Designing a minibinder against a muconolactone isomerase domain-containing protein

A surface that mixes nonpolar side chains with charged and polar ones poses a problem of balance. A binder can gain by shielding the nonpolar groups from water, but it pays for any polar group that it buries without a partner. The site on this target, a muconolactone isomerase domain-containing protein from Bacteroidota, was such a surface. All structures and binding outcomes described here came from computation, and none was measured.

The target sequence was: MNQFMVEILLPTYMSDALFAYLPQQQRVVNKLFKQGIICSYSFALNRSKIWIVFNCACKSDVADFVEQFPIAAYTDYTISELAFSEQLDYAISTMSLN

The starting minibinder, 83 residues long, was: MRSPRESAELLREMVEEFRRRFGPGSLRVSYERLLEFTKRFFRERGQEELLEEVIEAGEPALRMLYLLAMSEEEYRELVRRSQ

Here is the predicted structure of the unmutated complex.
Amino acid sequence: MNQFMVEILLPTYMSDALFAYLPQQQRVVNKLFKQGIICSYSFALNRSKIWIVFNCACKSDVADFVEQFPIAAYTDYTISELAFSEQLDYAISTMSLN
Amino acid sequence: MRSPRESAELLREMVEEFRRRFGPGSLRVSYERLLEFTKRFFRERGQEELLEEVIEAGEPALRMLYLLAMSEEEYRELVRRSQ
Repeated sequence: MNQFMVEILLPTYMSDALFAYLPQQQRVVNKLFKQGIICSYSFALNRSKIWIVFNCACKSDVADFVEQFPIAAYTDYTISELAFSEQLDYAISTMSLN
Repeated sequence: MRSPRESAELLREMVEEFRRRFGPGSLRVSYERLLEFTKRFFRERGQEELLEEVIEAGEPALRMLYLLAMSEEEYRELVRRSQ
């Protein structure tokens, strides 16, 4: 399994269709999280971009997932294969060893 | 089945009503309060199916809807105040 960064570009004008698909988009993302296919989903504060990290065998599998997104018809995207991706683990403090 | 236009109109109306109720602090409202308002809004209008879709999507979807529904002027003002 390899890792890929997807950058999705949102249009400056938010059509009714794109706006109405946002809940369905998030439900698809939630499913992919549960399956371990994605491990990161971020939205820019300036509203222009979504970033997603995929765990897939190849770039074409990533493209297939992105093309199936509810918002796909309204957005553009790029895919970059990652040499690594690292996240800080915060699990210990929530267990309350006190 | 509801068209995308009809869904978008209801979602934009919901966000506009939320902003009227909570004012400039809308993005800082807890998800619990945001969700409770959303439930009331859709239930009062008999829109249970759309409500279920929004709830199943969860907090990120609701936050995105609020952010994207803002006018450019409202968004810039909100970001400026949060600094």

The binder's fourth helix lay against target M14, F19, L22, F43 and I50. Its first helix met target D16 and F19, its third met target P23, Q26, R27 and N30, and its fifth met the target loop from L45 to R47. Every mutation was made in the binder, starting from the best design so far, called the incumbent.

1. The mutation E16R reversed a charge in the first helix, where E16 had no steady contact with the target. Binding was evaluated, and the change was predicted neither to help nor to hurt appreciably. The arginine found no partner either, which probably explained the indifference. The starting design remained the incumbent.

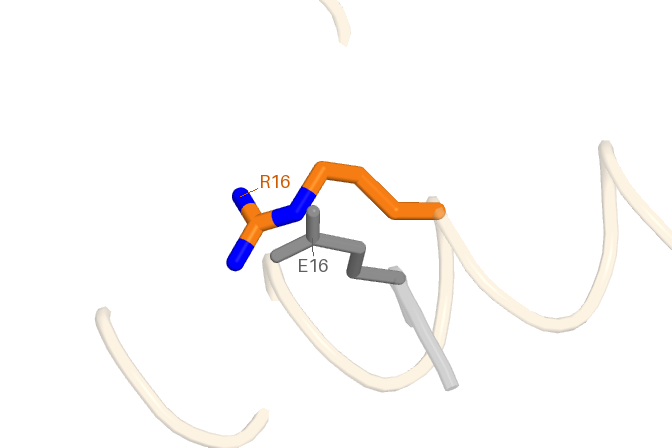
Binder E16R has no target residue near enough to draw; close-ups show old side chains in gray, new ones in orange and target residues in blue. Only one of the repeated predictions is pictured each time, with dashes for its possible hydrogen bonds; only those that persist from model to model count as bonds in the text.

2. This mutant combined R28K in a loop with Y75L and L78A in the fifth helix. Only Y75 had engaged the target, lying against its L45, N46 and R47 and hydrogen bonding to the backbone of the first two. Against the incumbent, predicted binding was better, and all three mutations were carried forward. L75 touched only target R47, while binder V79 gained contact with target L45. Nonpolar packing may have suited this loop, but no single mutation could be credited.

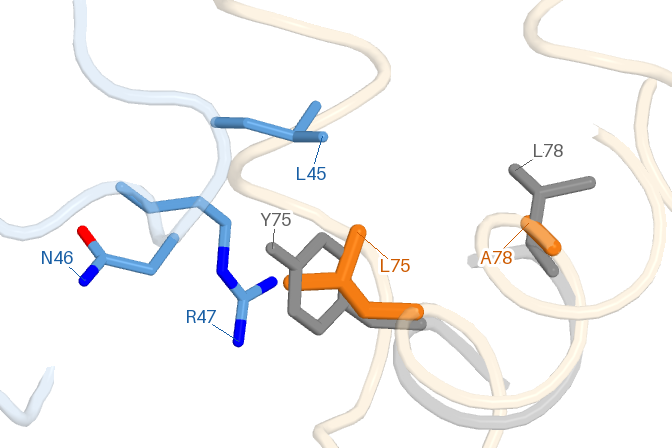
Binder Y75L and L78A are shown with target L45, N46 and R47.

3. L68N put an amide in the fourth helix, where leucine had touched target M14, F19, L22, F43 and R47. The computed verdict was strongly destabilizing for binding, and the incumbent stood. Asparagine reached only target M14 and F19. The likely cost was that of taking a polar group out of water and placing it among nonpolar side chains.

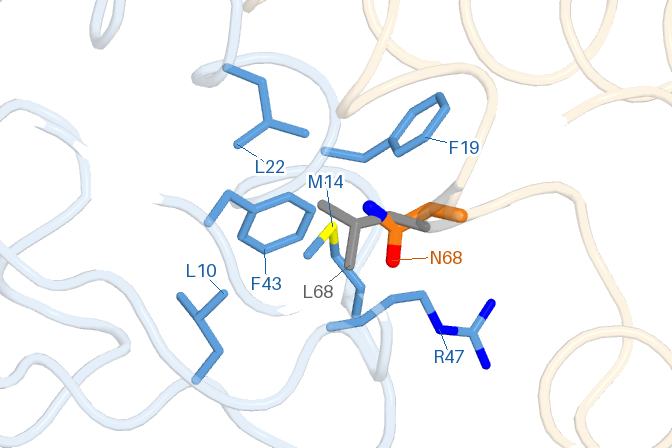
Binder L68N is shown with target L10, M14, F19, L22, F43 and R47.

4. M70Q altered a loop residue whose backbone hydrogen bonded to target R47. The change greatly decreased the binder's predicted affinity and was discarded. Glutamine kept the backbone bond, while binder L68 lost contact with target F43 and gained its own backbone bond to target R47. These shifts did not clearly explain so large a loss.

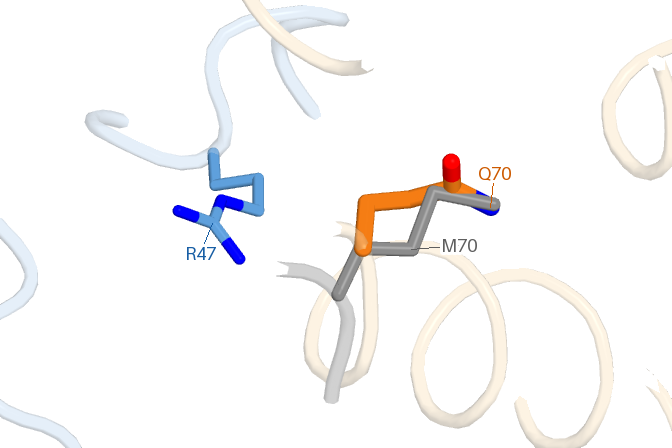
Binder M70Q is shown with target R47.

5. L75Q replaced the fifth-helix leucine that rested against target R47. With it introduced, binding was expected to weaken sharply, so leucine stayed. Glutamine restored hydrogen bonds to the backbone of target L45 and N46, but the salt bridge from binder E72 to target R47 disappeared. Both tyrosine and glutamine made these bonds in less favored designs, suggesting that the bonds did not repay the cost of displacing water.

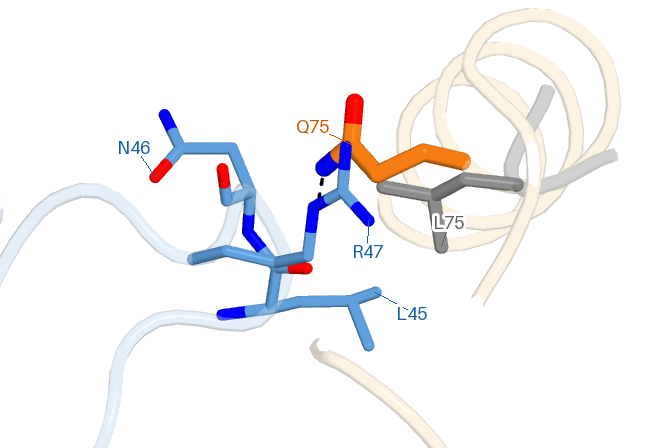
Binder L75Q is shown with target L45, N46 and R47.

6. M64Q changed a fourth-helix methionine that lay against the target's strand residues F43 and I50. It merited attention because it severely impaired predicted binding, and it was dropped. Glutamine kept contact with target F43 and hydrogen bonded to target Q26, but lost target I50. The new bond was apparently a poor exchange for nonpolar packing.

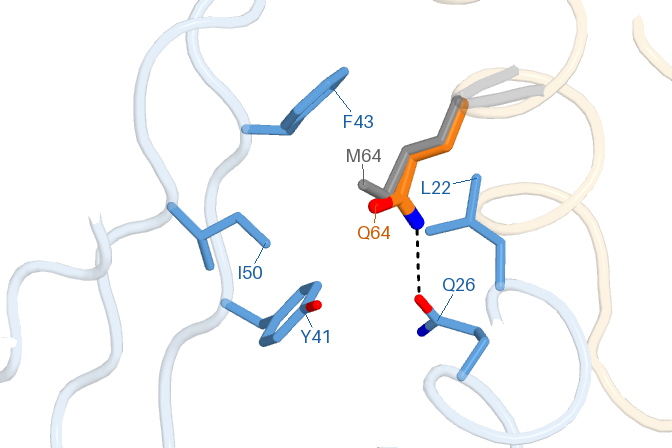
Binder M64Q is shown with target L22, Q26, Y41, F43 and I50.

7. S7Q in the first helix was paired with A57M in the third. S7 had grazed target A20, while A57 had touched target P23 and Q26 and made a backbone hydrogen bond to target N30. On evaluation, the pair hurt predicted binding and was not kept. Q7 bonded to the backbone of target A20, but the N30 bond vanished, as did contacts from binder E53 and E56 to target R27 and from binder P60 to target Q26. The larger methionine may have displaced its neighbors, although its effect was not isolated.

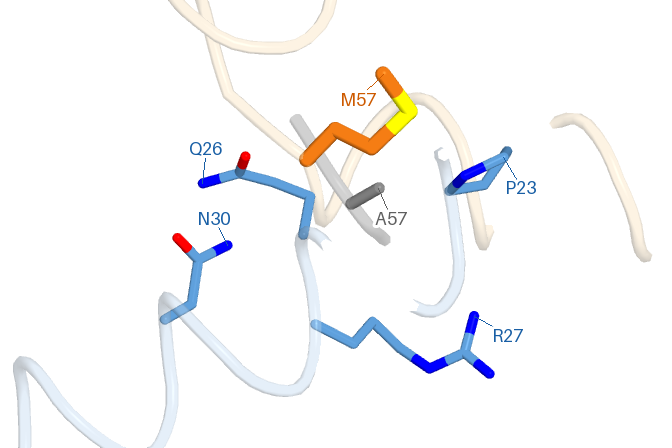
Binder A57M is shown with target P23, Q26, R27 and N30.

8. L11A shortened a first-helix residue that brushed target F19, and E53Q neutralized a third-helix residue whose backbone bonded to target R27. Compared with the incumbent, the mutant was computed to bind far worse and was set aside. A11 lay against target F19, but binder R12 lost its contact there, and Q53 traded its bond for contact with target P23. Either the lost bulk or the lost negative charge near an arginine could have been responsible.

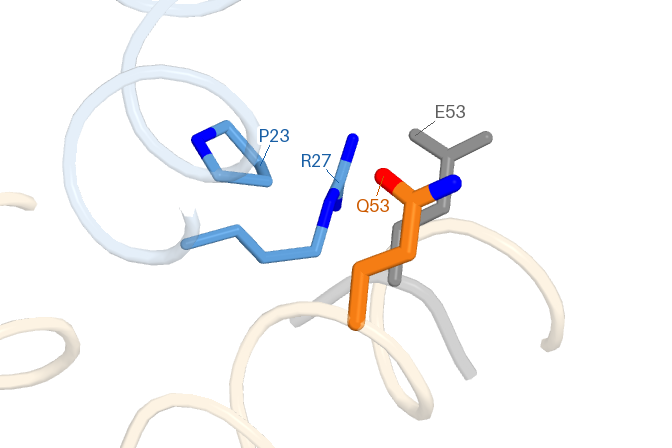
Binder E53Q is shown with target P23 and R27.

9. R5E and S82L, in the first and fifth helices, accompanied L68N. R5 had only skimmed target D16, S82 had no steady partner, and L68 occupied the nonpolar patch around target F19. The predicted verdict was a large destabilization of binding, leaving the incumbent in place. E5 made no steady contact, L82 grazed target L45, and N68 again reached only target M14 and F19. Given its effect alone, L68N was probably sufficient to explain the loss.

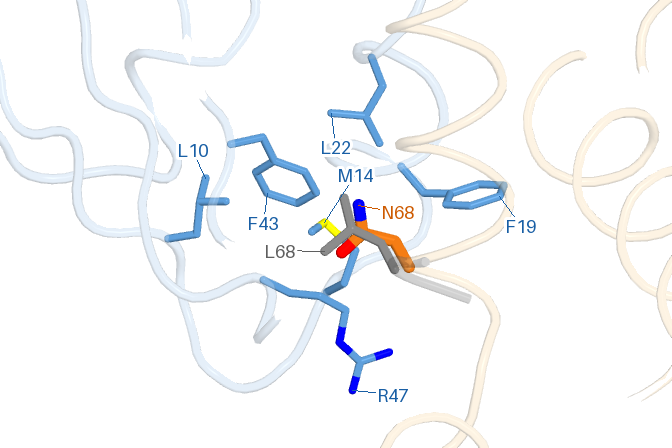
Binder L68N is shown with target L10, M14, F19, L22, F43 and R47.

10. L34M in the second helix and Y66L in the fourth changed residues without steady target contacts. Together they increased the binder's predicted affinity, and this mutant became the incumbent. Neither new side chain engaged the target, but binder L11 and E53 gained packing against target P23 and R27, respectively, and the backbone of binder E56 bonded to target N30. Repacking within the binder may have seated its helices more favorably.

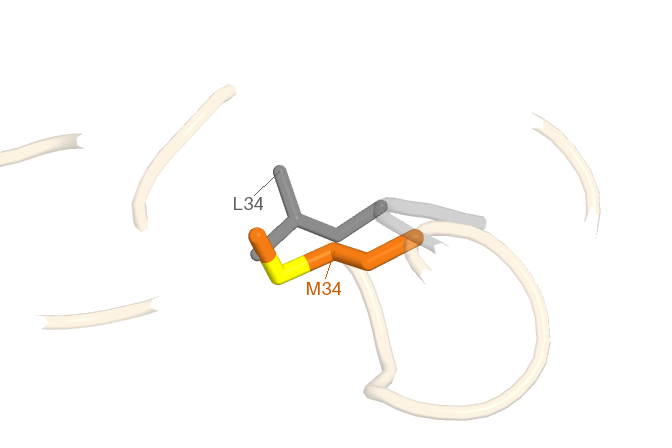
Binder L34M is shown, with no target residue near enough to draw.

11. R5E and L68N were next combined with R80A in the fifth helix. R5 had lightly touched target D16, L68 sat in the nonpolar patch, and R80 had no steady contact. With these introduced, binding was expected to weaken, and none was retained. Contacts at positions 5 and 80 were unchanged, while N68 held only target M14 and F19. The amide was again the likely cause.

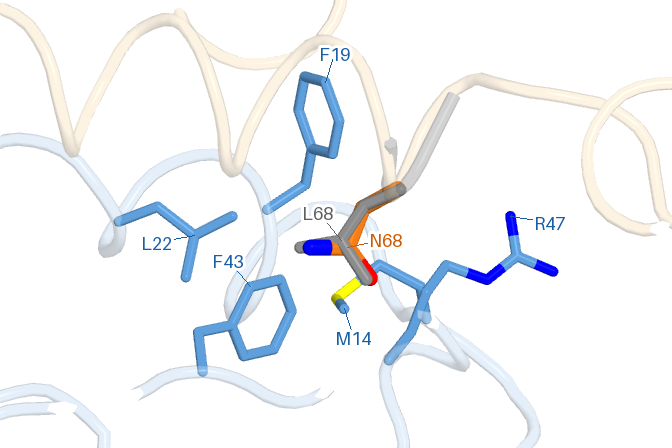
Binder L68N is shown with target M14, F19, L22, F43 and R47.

12. V54L, L67I and L68V exchanged aliphatic residues in the third and fourth helices. V54 had grazed target P23, L67 had touched target F43 and R47, and L68 had spanned the nonpolar patch. The mutant was notable for leaving predicted binding about the same, and the incumbent stayed. L54 settled against target P23, and I67 preserved the leucine's contacts. V68 kept target M14, F19 and L22, lost F43, and met R47 through a backbone bond. A smaller nonpolar residue thus seemed tolerable at position 68, although the other mutations may have compensated.

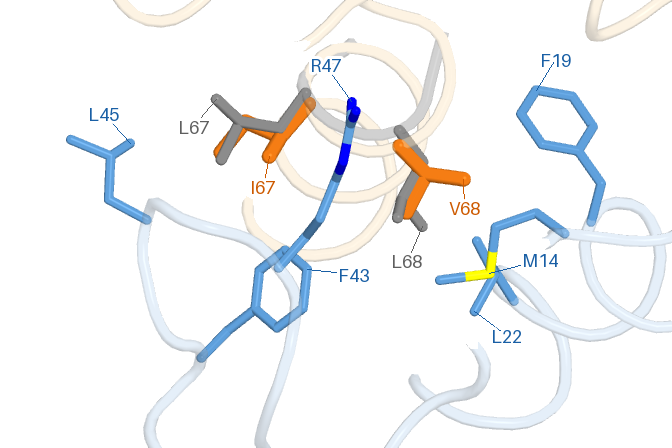
Binder L68V and L67I are shown with target M14, F19, L22, F43, L45 and R47.

13. R12K, L67E and E72A were made together. R12 and E72 had formed salt bridges with target D16 and R47, respectively, and L67 had lain against target F43 and R47. On evaluation, the combination badly hurt predicted binding and was rejected. The binder could not be placed reliably on the target, so no new contacts could be assigned. Disturbing both salt bridges while putting a charge beside a phenylalanine was a plausible cause, but the contributions could not be separated.

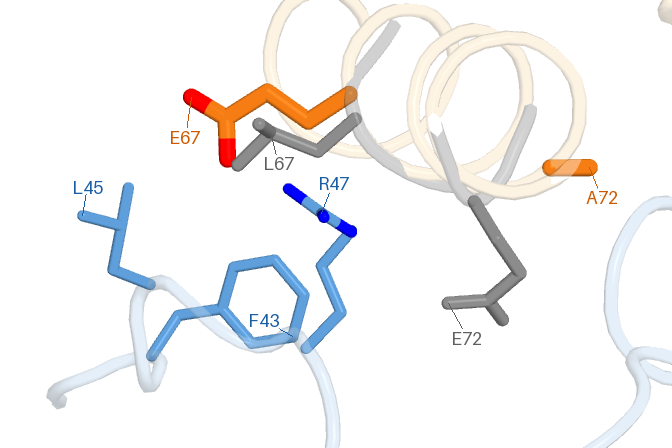
Binder L67E and E72A are shown with target F43, L45 and R47.

14. V54I, L65V and L75I affected the last three helices. V54 had brushed target P23, L65 had touched target F19 and L22, and L75 had met target R47. Against the incumbent, modelled binding was far worse, and the mutant was discarded. The contacts were unchanged and offered no explanation. Branching at the beta carbon, new at positions 65 and 75, may have suited the helices less well than leucine did.

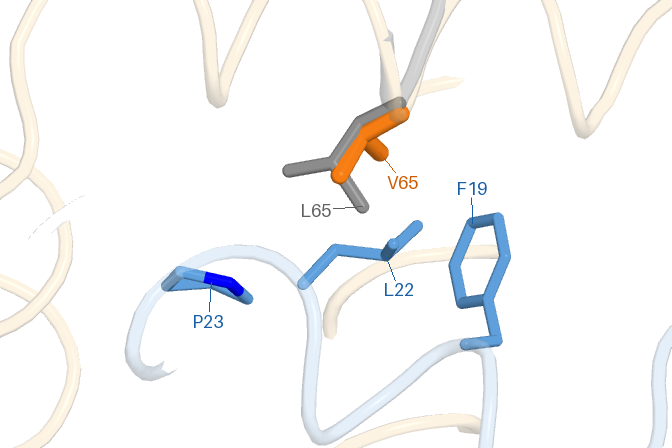
Binder L65V is shown with target F19, L22 and P23.

15. L68F placed an aromatic ring where leucine had touched target M14, F19, L22, F43 and R47. The computed verdict was destabilizing for binding, so leucine remained. Phenylalanine kept those partners and added target L10, but binder L67 lost its packing against target R47. The ring was probably too bulky to fit without disturbing its neighbor.

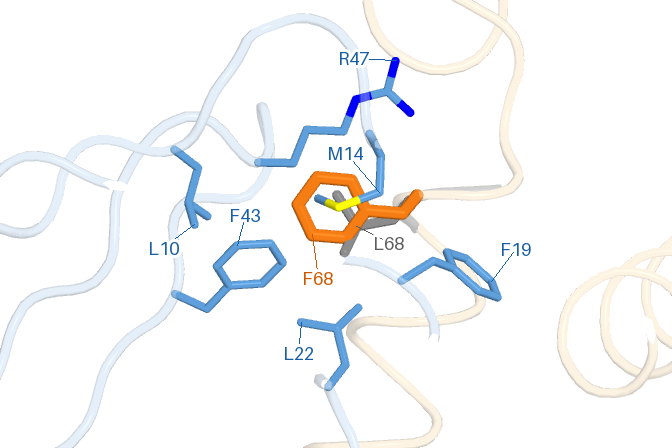
Binder L68F is shown with target L10, M14, F19, L22, F43 and R47.

16. S7I replaced the first-helix serine that grazed target A20. The change increased the binder's predicted affinity and was carried forward. Isoleucine packed against that alanine, with no contacts lost elsewhere. A larger nonpolar side chain probably covered the methyl group more effectively than serine had.

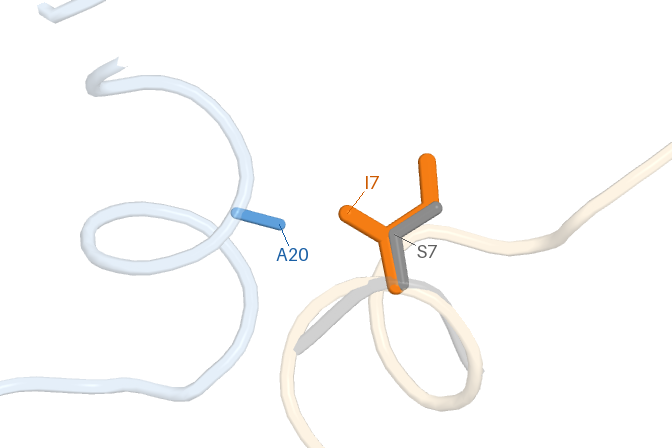
Binder S7I is shown with target A20.

17. A57V enlarged the third-helix alanine that touched target P23 and Q26 and bonded through its backbone to target N30. With valine introduced, binding was expected to weaken, and the incumbent stood. V57 kept these contacts and reached target R27, but binder E53 and E56 lost their packing there, and E56 lost its bond to target N30. As with methionine, added bulk seemed to push neighboring residues away.

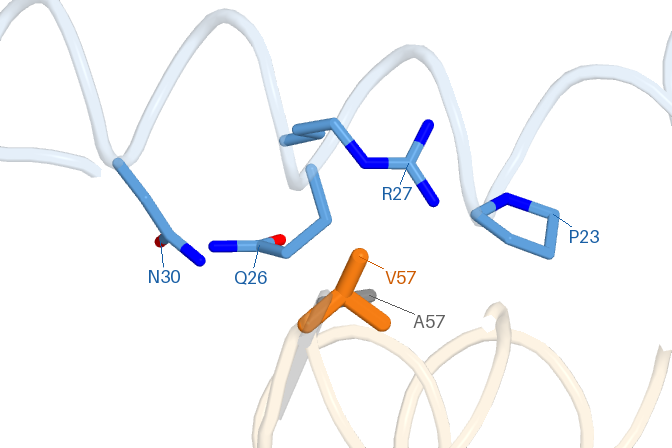
Binder A57V is shown with target P23, Q26, R27 and N30.

18. A8N and P60S added polar groups to the first and fourth helices, where A8 had rested against target D16 and P60 against target Q26. The pair deserved a look because it impaired predicted binding, and it was not adopted. Each new residue hydrogen bonded to its predecessor's partner. However, binder R12 lost its bond to the backbone of target M14, and binder A57 lost contact with target Q26. The new bonds apparently did not repay what they displaced.

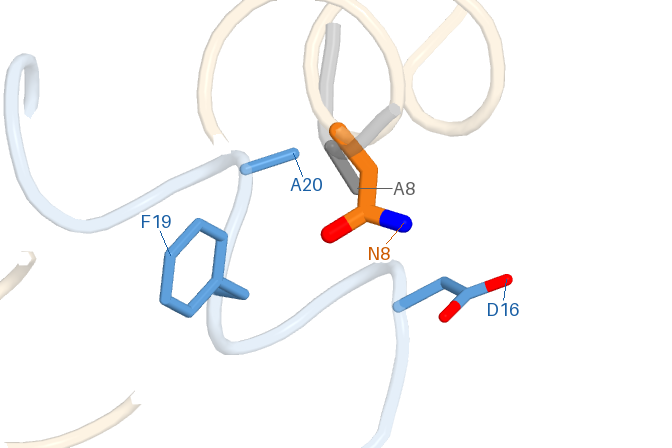
Binder A8N is shown with target D16, F19 and A20.

The best design overall was mutant 16, which carried S7I, R28K, L34M, Y66L, Y75L and L78A. It was predicted to bind far better than the starting design, and its interface was modelled with confidence.

Its sequence was: MRSPREIAELLREMVEEFRRRFGPGSLKVSYERMLEFTKRFFRERGQEELLEEVIEAGEPALRMLLLLAMSEEELREAVRRSQ

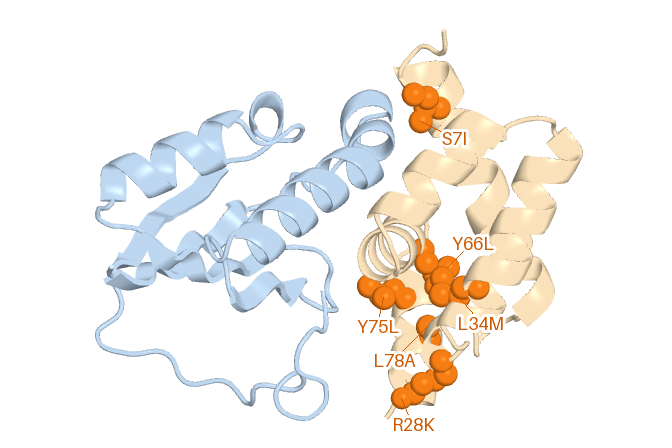
The final complex is shown with the target in pale blue, the binder in pale orange and the side chains that differ from the start as orange spheres.

The predictions favored a nonpolar fourth helix at the center of the interface, with binder M64, L65, L67 and L68 covering target M14, F19, L22, F43 and I50. Position 68 was best served by an aliphatic side chain of moderate size. Around this center, the predictions favored binder I7 against target A20, a small alanine at position 57, methionine at 70 and leucine at 75. The best design also kept binder L11 and E53 and the salt bridges from binder R12 and E72 to target D16 and R47, although these positions were varied only in combination.

The predictions disfavored amides at binder positions 64, 68, 70 and 75, extra bulk at 57 and 68, and the combination that put beta-branched residues at 65 and 75. Mutants that gained side-chain hydrogen bonds repeatedly lost other contacts and fared worse, so the favored way to extend this interface was to add nonpolar contact that left the existing packing undisturbed.